# Designing a nanobody against a halobacterial CDGSH iron-sulfur domain protein

This site on a CDGSH iron-sulfur domain-containing protein from Halobacteria consists mostly of loops, rich in aspartate and glutamate and dotted with arginines. A binder that covers it displaces water from charged groups and exposed backbone, and must offer them something in return. The binder here is a 122-residue nanobody. All structures and effects on binding below come from model predictions, with no laboratory measurement behind them.

Target sequence: MARLVRHDATGPRKLEEDDIDSEKGNVAICQCGLAETYPFCDGTHRTTRDERADELYVYETDEDDVRARRVVEDVVCSDE

Starting nanobody: QVQLQESGGGSVQAGGSLTLSCAASGYTDDILSIGWFRQAPGKENEGVAAISSNGYYTTYADSVKGRFTISRDNAKDTVYLRMNSLKPEDTAIYYCASRTFGRSLLSLRRYWGQGTQVTVSS

Folding the sequences together gives this model.
């Protein structure tokens, strides 16, 4: 499975001791790319569990403010 | 059905401070995160800050890092945005919004508050 994600950051997010959950002793890092609290997990990854392995997806917000998933059929690039 | 109500907006001089509140009610068990967004006249809506439902993870837009702090109370029904060192550029309508699963994982919805005006004069 694969998905297109927009990243606006141009530098790293450095993790500090205060980023660690003091009760669990760990920090949950977003691996799906969709979390509102990126780079940290907020549970959004659950929406990706039924993605097909050979498809490329994009997640967008539709007219009802629902984050909708689409299959990418093609990517058209222009020269810079 | 999640309902969000912002409060705490107003007018302040540059360098001043305001704290916005976002009270969540209704069906709140499936909220993943709550964020603050703002829209200035003639500009697109932009994300300002977000906090995960457990309160441990926060993120900020680069333009507000070090000046704004998002937090959540112990009951997890109210999210705050403390805004310090305010600039005229922070003038906007501020909205809180949730990210929430609906009846299925494909119904990942965002519920918006009505907005609260923040005006920062020079």
């Amino acid at each position: 499975m694969a998905r297109l994600v927009r990243h606006d950051a141009t530098g790293p997010r450095k993790l500090e001791e205060d980023d660690i959950d003091s009760e669990k002793g760990n920090v949950a890092i977003c691996q799906c790319g969709l979390a509102e609290t990126y780079p940290f997990c907020d549970g959004t990854h659950r929406t990706t569990r039924d993605e097909r392995a050979d498809e490329l997806y994009v997640y967008e917000t539709d007219e009802d403010d629902v984050r909708a998933r689409r299959v990418v059929e093609d990517v058209v690039c222009s020269d810079e | 059905q999640v309902q969000l109500q912002e409060s705490g907006g107003g007018s302040v001089q540059a360098g001043g401070s305001l704290t916005l509140s976002c009270a969540a009610s209704g069906y709140t068990d499936d909220i993943l995160s709550i964020g603050w967004f703002r829209q200035a006249p003639g500009k697109e809506n932009e994300g300002v800050a977000a906090i995960s439902s457990n309160g441990y993870y926060t993120t900020y837009a680069d333009s507000v890092k070090g000046r704004f702090t998002i937090s959540r109370d112990n009951a997890k029904d109210t999210v705050y945005l403390r805004m310090n060192s305010l600039k005229p550029e922070d003038t906007a309508i501020y909205y809180c919004a949730s990210r929430t699963f609906g009846r299925s994982l494909l119904s990942l919805r965002r519920y918006w508050g009505q907005g609260t005006q923040v005006t920062v004069s020079s």

Residues are numbered sequentially along each chain, without an antibody numbering scheme. Each round mutates the parent, meaning the best design so far, and is compared with it.

## Round 1: Thr58Ser

Thr58Ser, in CDR2, leaves predicted binding about the same. The threonine only grazes target Arg13 and Phe40, and serine keeps the light contact with Phe40. The lost methyl group seems to do little, and the parent stays.

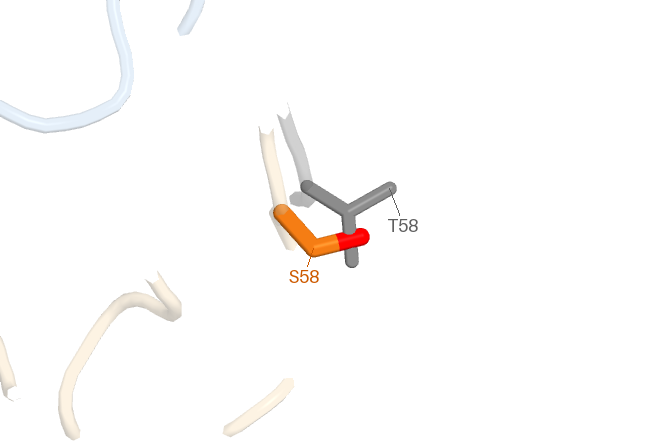
Thr58Ser, with no target residue near enough to draw; close-ups show the old side chain in gray, the new one in orange and target residues in blue. Dashes in these pictures mark polar contacts in a single prediction; the text goes by what most predictions agree on, which may be fewer bonds.

## Round 2: Tyr56Leu

Tyr56Leu performs on a par with the parent in silico and is not kept. This CDR2 tyrosine rests against target Asp21, which leucine hardly reaches. That packing apparently contributes little at this stage.

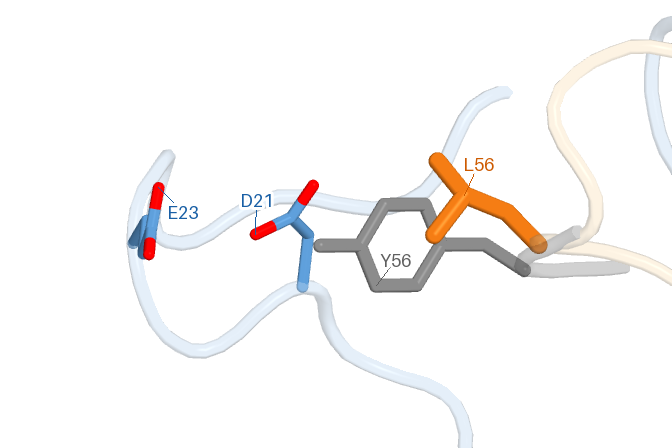
Tyr56Leu with target Asp21 and Glu23.

## Round 3: Ile51Val

With Ile51Val in CDR2, predicted binding is essentially unchanged. Both hydrophobic residues just brush target Thr37, and new packing between binder Tyr56 and target Asp19 brings no evident benefit. Isoleucine remains.

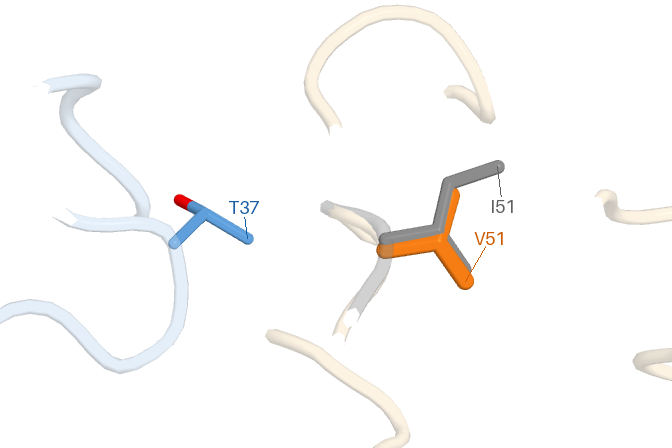
Ile51Val beside target Thr37.

## Round 4: Ala50Lys

Ala50Lys is predicted to bind about as well as the parent. This CDR2 alanine packs against target Glu36, and lysine adds a salt bridge to that contact. Binder Arg99 and Arg110 already pair with the same glutamate, so another cation may only repay the cost of shedding its water. The mutation is left behind.

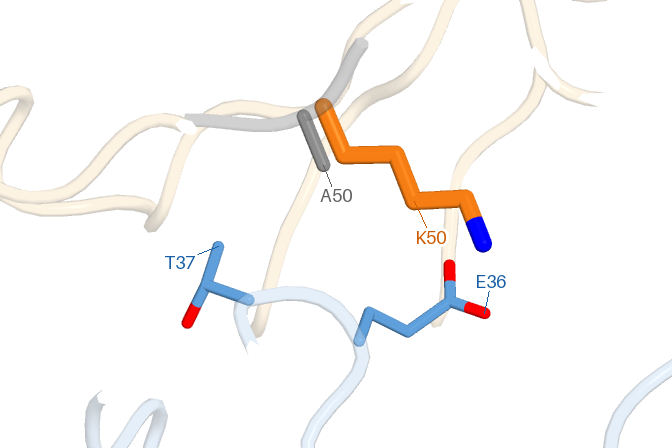
Ala50Lys with target Glu36 and Thr37.

## Round 5: Ser52Ala

Ser52Ala outperforms the parent in silico and replaces it. Serine and alanine at this CDR2 position both sit in light contact with target Thr37, Cys41 and Asp42, so the contacts do not explain the gain. One possibility is that the serine hydroxyl is partly buried without a good partner.

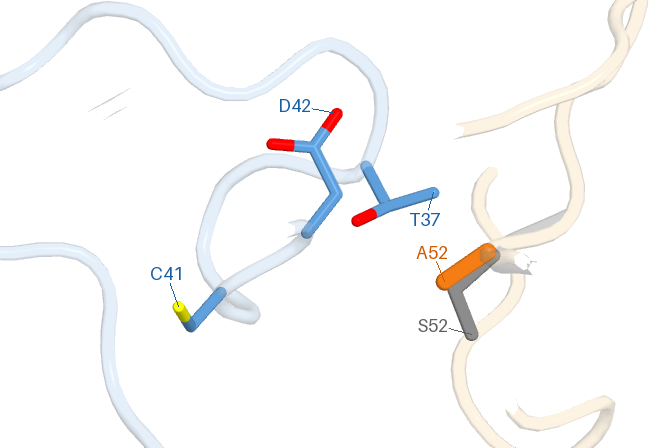
Ser52Ala with target Thr37, Cys41 and Asp42.

## Round 6: Tyr56Arg

Tyr56Arg, made on the Ala52 parent, is predicted to bind worse. Arginine keeps the packing against target Asp21 and adds a salt bridge, but also approaches the positively charged target Lys24. Elsewhere, binder Thr59 loses its hydrogen bond to the backbone of target Tyr38, while binder Leu108 and Trp112 gain contacts with target Val66 and Glu63, respectively. The new ion pair seems not to cover the costs, and tyrosine stays.

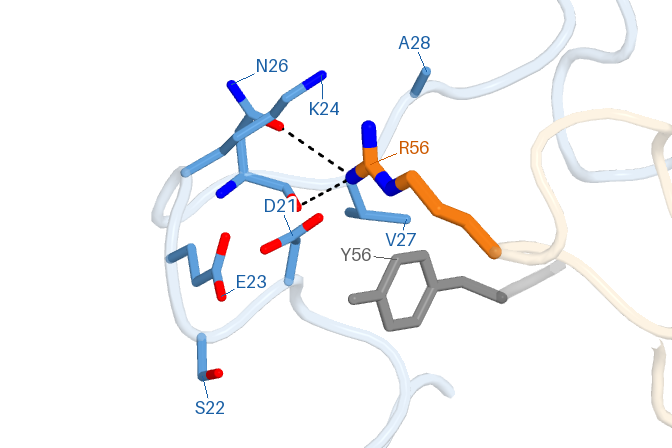
Tyr56Arg with target residues including Asp21, Glu23 and Lys24.

## Round 7: Phe101Ser

Phe101Ser, in CDR3, makes no appreciable difference to predicted binding. The ring lies against target Arg46 and Thr47, whereas serine holds no lasting contact. New interactions, including a hydrogen bond from binder Ser33 to target Asp42, may offset the loss, or the ring may simply add little. The parent is retained.

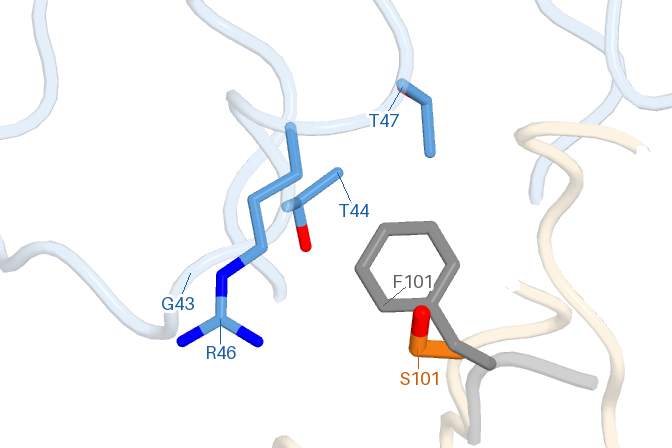
Phe101Ser with target Gly43, Thr44, Arg46 and Thr47.

## Round 8: Ala50Tyr

Predicted binding is stronger with Ala50Tyr, which joins Ala52 in the parent. Alanine only skims target Glu36 and Thr37 in the outgoing parent's model, while tyrosine packs against Glu36. Binder Thr59 gains a hydrogen bond to the backbone of target Thr37, and binder Leu108 packs against target Val66 and bonds to it backbone to backbone. Given the neutral result with lysine, a broad ring that steadies the interface may suit this spot better than extra charge.

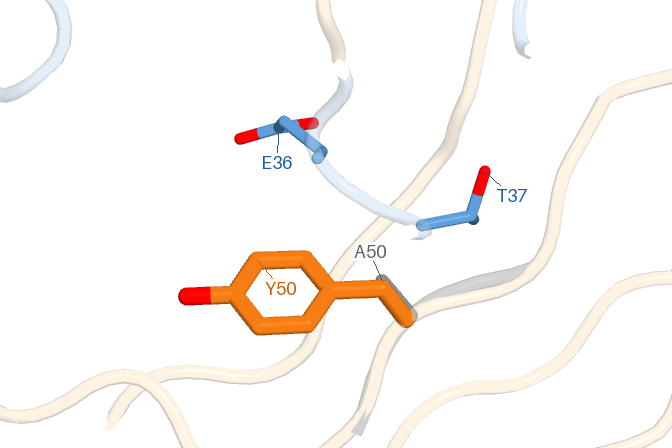
Ala50Tyr with target Glu36 and Thr37.

## Round 9: Tyr56Arg

On the parent carrying Tyr50 and Ala52, Tyr56Arg underperforms in silico and is dropped. Arginine again forms a salt bridge with target Asp21, but gives up the hydrogen bond that tyrosine now makes to target Ser22. Backbone hydrogen bonds from binder Thr58, Leu108 and Arg110 to target Arg13, Val66 and Asp64, respectively, also disappear. Since leucine was tolerated earlier, arginine may be unsettling the wider fit.

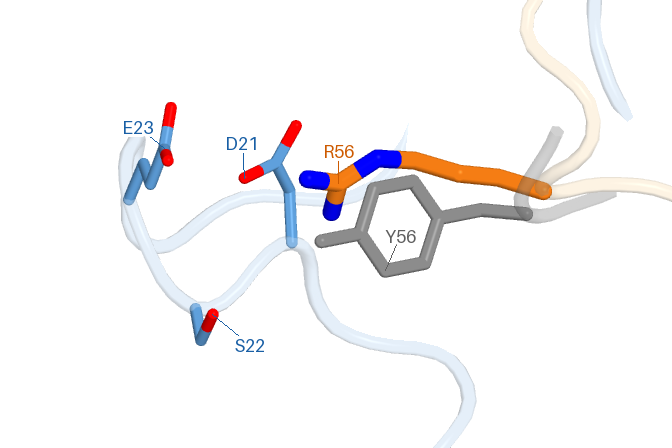
Tyr56Arg with target Asp21, Ser22 and Glu23.

## Round 10: Leu106Lys

Leu106Lys is predicted to bind far worse and is discarded. This CDR3 leucine packs against target Asp50, a seemingly natural partner for lysine, yet the variant has no reliable binding pose. Leucine may supply a nonpolar shape that a flexible, charged side chain cannot replace.

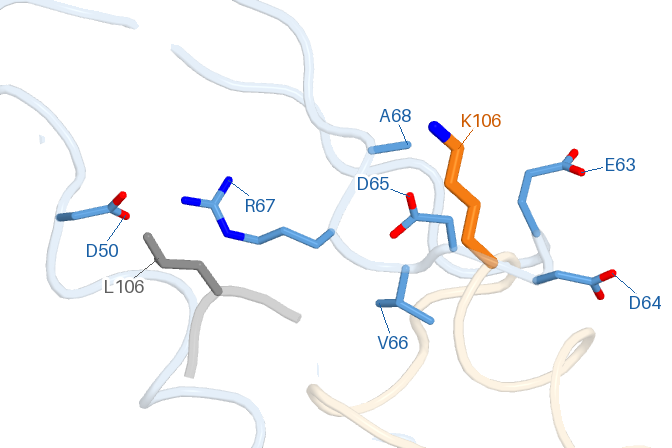
Leu106Lys laid onto the earlier design's pose, with target residues including Asp50, Val66 and Arg67.

## Round 11: Ile51Thr

Predicted binding is much weaker with Ile51Thr, so isoleucine stays. The model cannot place the variant with confidence, which the loss of a faint contact with target Thr37 does not explain. Position 51 usually faces a nanobody's core, and the earlier tolerance of valine suggests that hydrophobic character here supports CDR2.

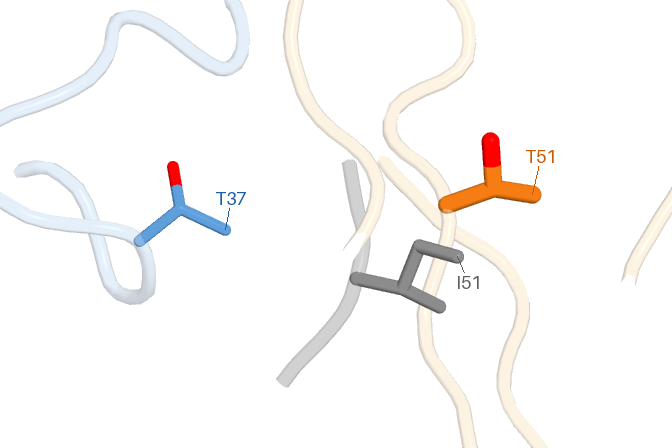
Ile51Thr beside target Thr37.

## Round 12: Tyr50Val

Tyr50Val is predicted to bind worse and is not adopted. Valine packs against target Glu36, as tyrosine does, and also against Thr37. However, binder Leu108 and Arg110 lose their backbone hydrogen bonds to target Val66 and Asp64, and Arg110 stops packing against Asp64. The larger ring may help hold CDR3 in place.

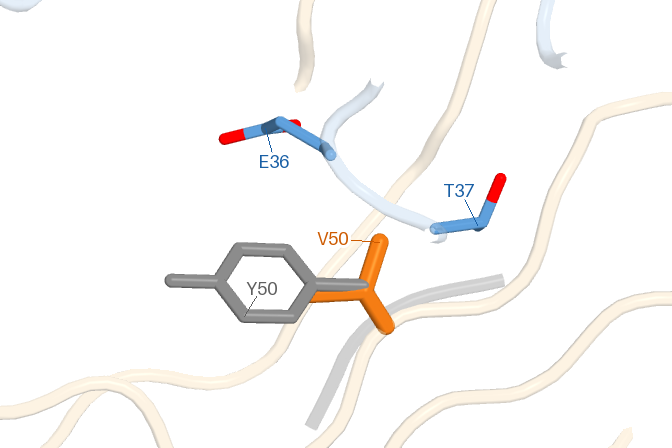
Tyr50Val with target Glu36 and Thr37.

## Round 13: Ser33Tyr

Ser33Tyr, in CDR1, severely underperforms in silico and is rejected. Serine hydrogen bonds to target Glu36 and Asp42, while the tyrosine variant yields no trustworthy pose. Tyrosine also has a hydroxyl, but carries it much farther out, on a ring that probably crowds this space.

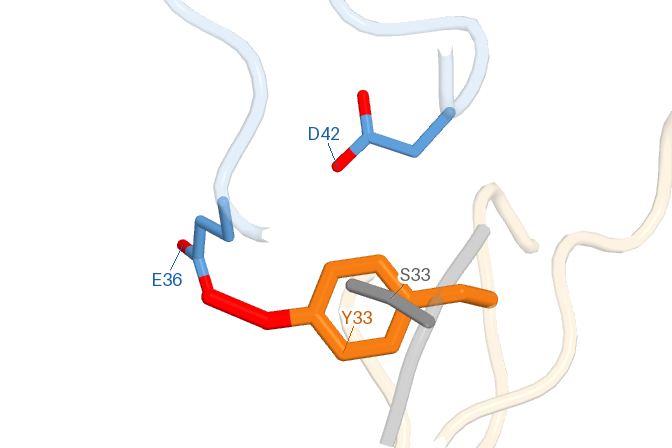
Ser33Tyr with target Glu36 and Asp42.

## Round 14: Arg110Ser

With Arg110Ser, predicted binding is far weaker, and the parent stands. This CDR3 arginine forms a salt bridge with target Glu36, hydrogen bonds to the backbone of Thr61, and meets Asp64 through packing and a backbone hydrogen bond. Serine lacks the reach and charge to link these loops, which may be why no dependable pose emerges.

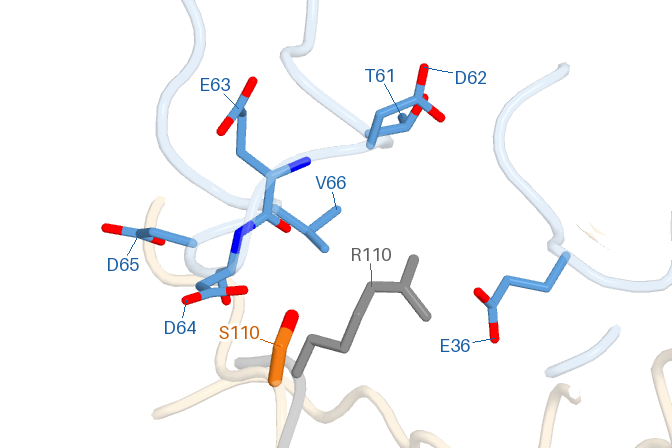
Arg110Ser laid onto the earlier design's pose, with target residues including Glu36, Thr61 and Asp64.

## Round 15: Arg109Phe

Arg109Phe is predicted to bind much worse and is set aside. The CDR3 arginine makes only glancing contact with target Asp64 and Asp65, so direct contacts do not account for the variant's lack of a credible pose. Longer-range attraction to this acidic loop, or an effect on the shape of CDR3, could be responsible.

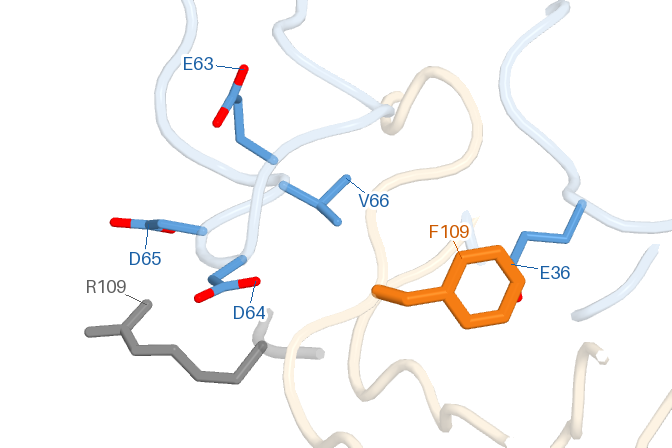
Arg109Phe laid onto the earlier design's pose, with target residues including Glu63, Asp64 and Asp65.

## Round 16: Arg99Leu

Arg99Leu falls far below the parent in silico and is not carried forward. This CDR3 arginine forms salt bridges with target Glu36 and Asp42, hydrogen bonds to Thr44 and the Leu34 backbone, and packs against Glu36 and Val66. Leucine can replace none of the polar interactions, a likely reason the model finds no convincing pose.

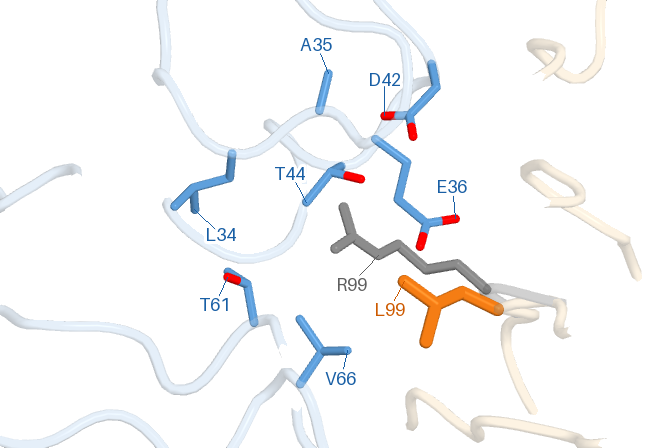
Arg99Leu laid onto the earlier design's pose, with target residues including Leu34, Glu36, Asp42 and Thr44.

## Round 17: Arg99Tyr

Predicted binding is far weaker with Arg99Tyr, and arginine stays. The variant's placement is again too uncertain to read contacts from. Tyrosine offers bulk and a hydroxyl, but the pocket around target Glu36 and Asp42 appears to need the charge and multiple donors of a guanidinium group.

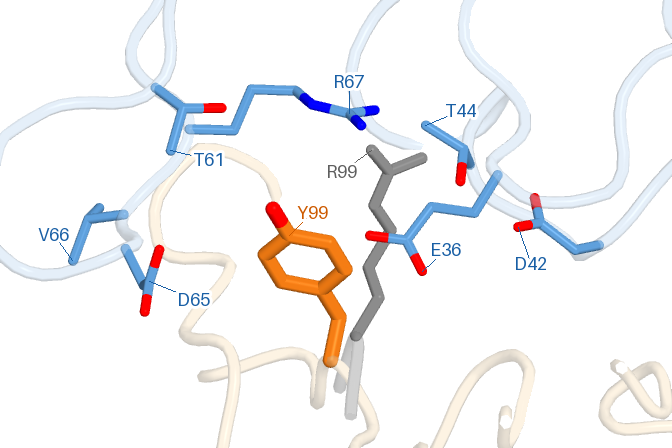
Arg99Tyr with target residues including Glu36, Asp42 and Thr44.

## Round 18: Tyr50Asn

Tyr50Asn underperforms the parent in silico and is not kept. Asparagine only brushes target Glu36 and Thr37, and binder Ser33 loses its hydrogen bond to Glu36. Binder Tyr56 trades its bond to target Ser22 for contacts with Asp18 and Ile20, while binder Thr58 loses its bond to target Arg13. As with valine, removing the ring seems to let the interface shift.

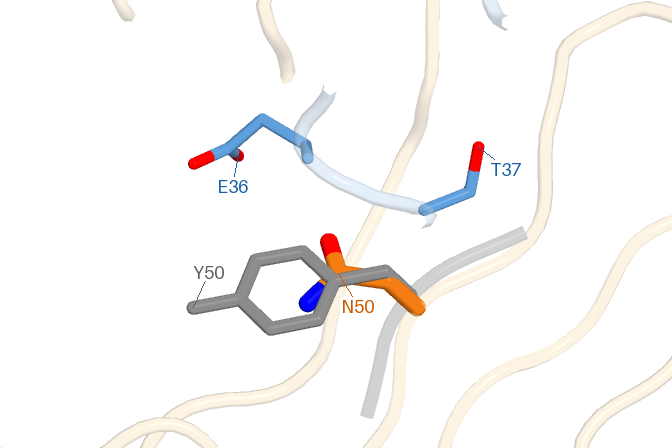
Tyr50Asn with target Glu36 and Thr37.

## Round 19: Leu105Asn

Leu105Asn, in CDR3, is predicted to bind better and becomes the parent. Leucine makes only marginal contact with target Arg46, whereas the asparagine residue hydrogen bonds through its backbone to target Arg67. Binder Ala52 now packs against target Asp42, although binder Arg99 loses its salt bridge to that residue and binder Arg103 nears the like-charged target Arg46. Because the new bond uses the main chain, asparagine probably helps by changing how the loop sits.

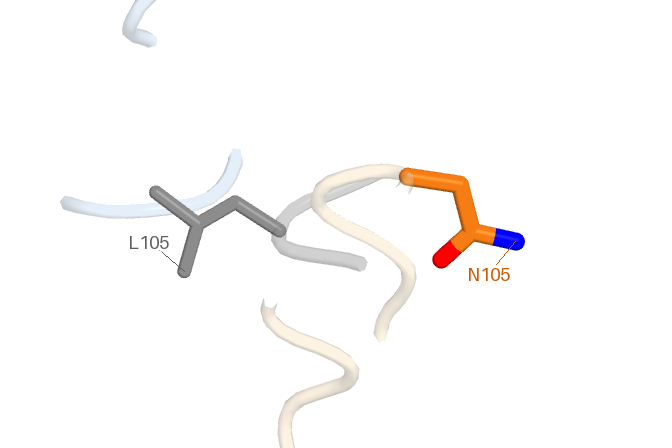
Leu105Asn, with the old binder laid onto the new pose and no target residue near enough to draw.

## The resulting design

The best design combines Ala50Tyr, Ser52Ala and Leu105Asn. It is predicted to bind far better than the starting nanobody, with moderate confidence in the modelled interface.

Final nanobody: QVQLQESGGGSVQAGGSLTLSCAASGYTDDILSIGWFRQAPGKENEGVAYIASNGYYTTYADSVKGRFTISRDNAKDTVYLRMNSLKPEDTAIYYCASRTFGRSNLSLRRYWGQGTQVTVSS

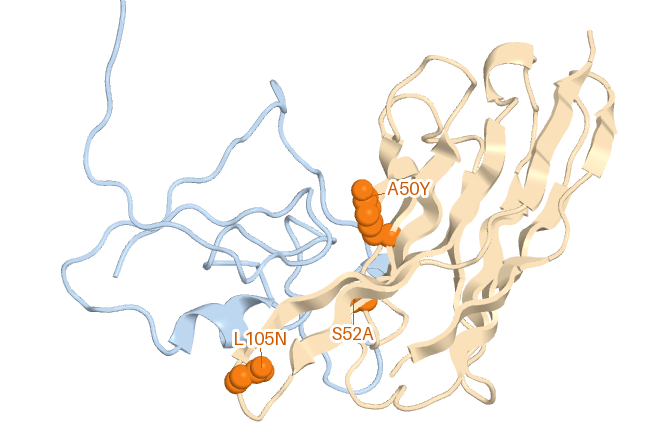
The whole final complex, with the target in pale blue, the binder in pale orange and side chains that differ from the start as orange spheres.

## What this target wants from a binder

The predictions favor an interface centered on target Glu36 and Asp42, with binder Arg99 and Arg110 pairing with Glu36 and a small hydrogen-bonding Ser33 reaching both. In CDR2, they favor tyrosine at position 50, alanine at 52 and a hydrophobic residue at 51. Binder Tyr57 lies against target Val27, Ala28 and Phe40 at both start and finish, but its importance is untested.

In CDR3, the models prefer asparagine at 105, leucine at 106 against target Arg49 and Asp50, and arginine at 109 beside target Asp65. Backbone hydrogen bonds from this loop to target Asp64, Val66 and Arg67 are worth preserving. Binder positions 58 and 101 look more forgiving, each accepting serine in an earlier parent.

The predictions argue against replacing the arginines at 99, 109 or 110, enlarging position 33, making 51 polar or shrinking 50. They also discourage adding a cation merely because an acid is nearby: lysine at 50 is neutral, arginine at 56 weakens predicted binding, and lysine at 106 weakens it greatly.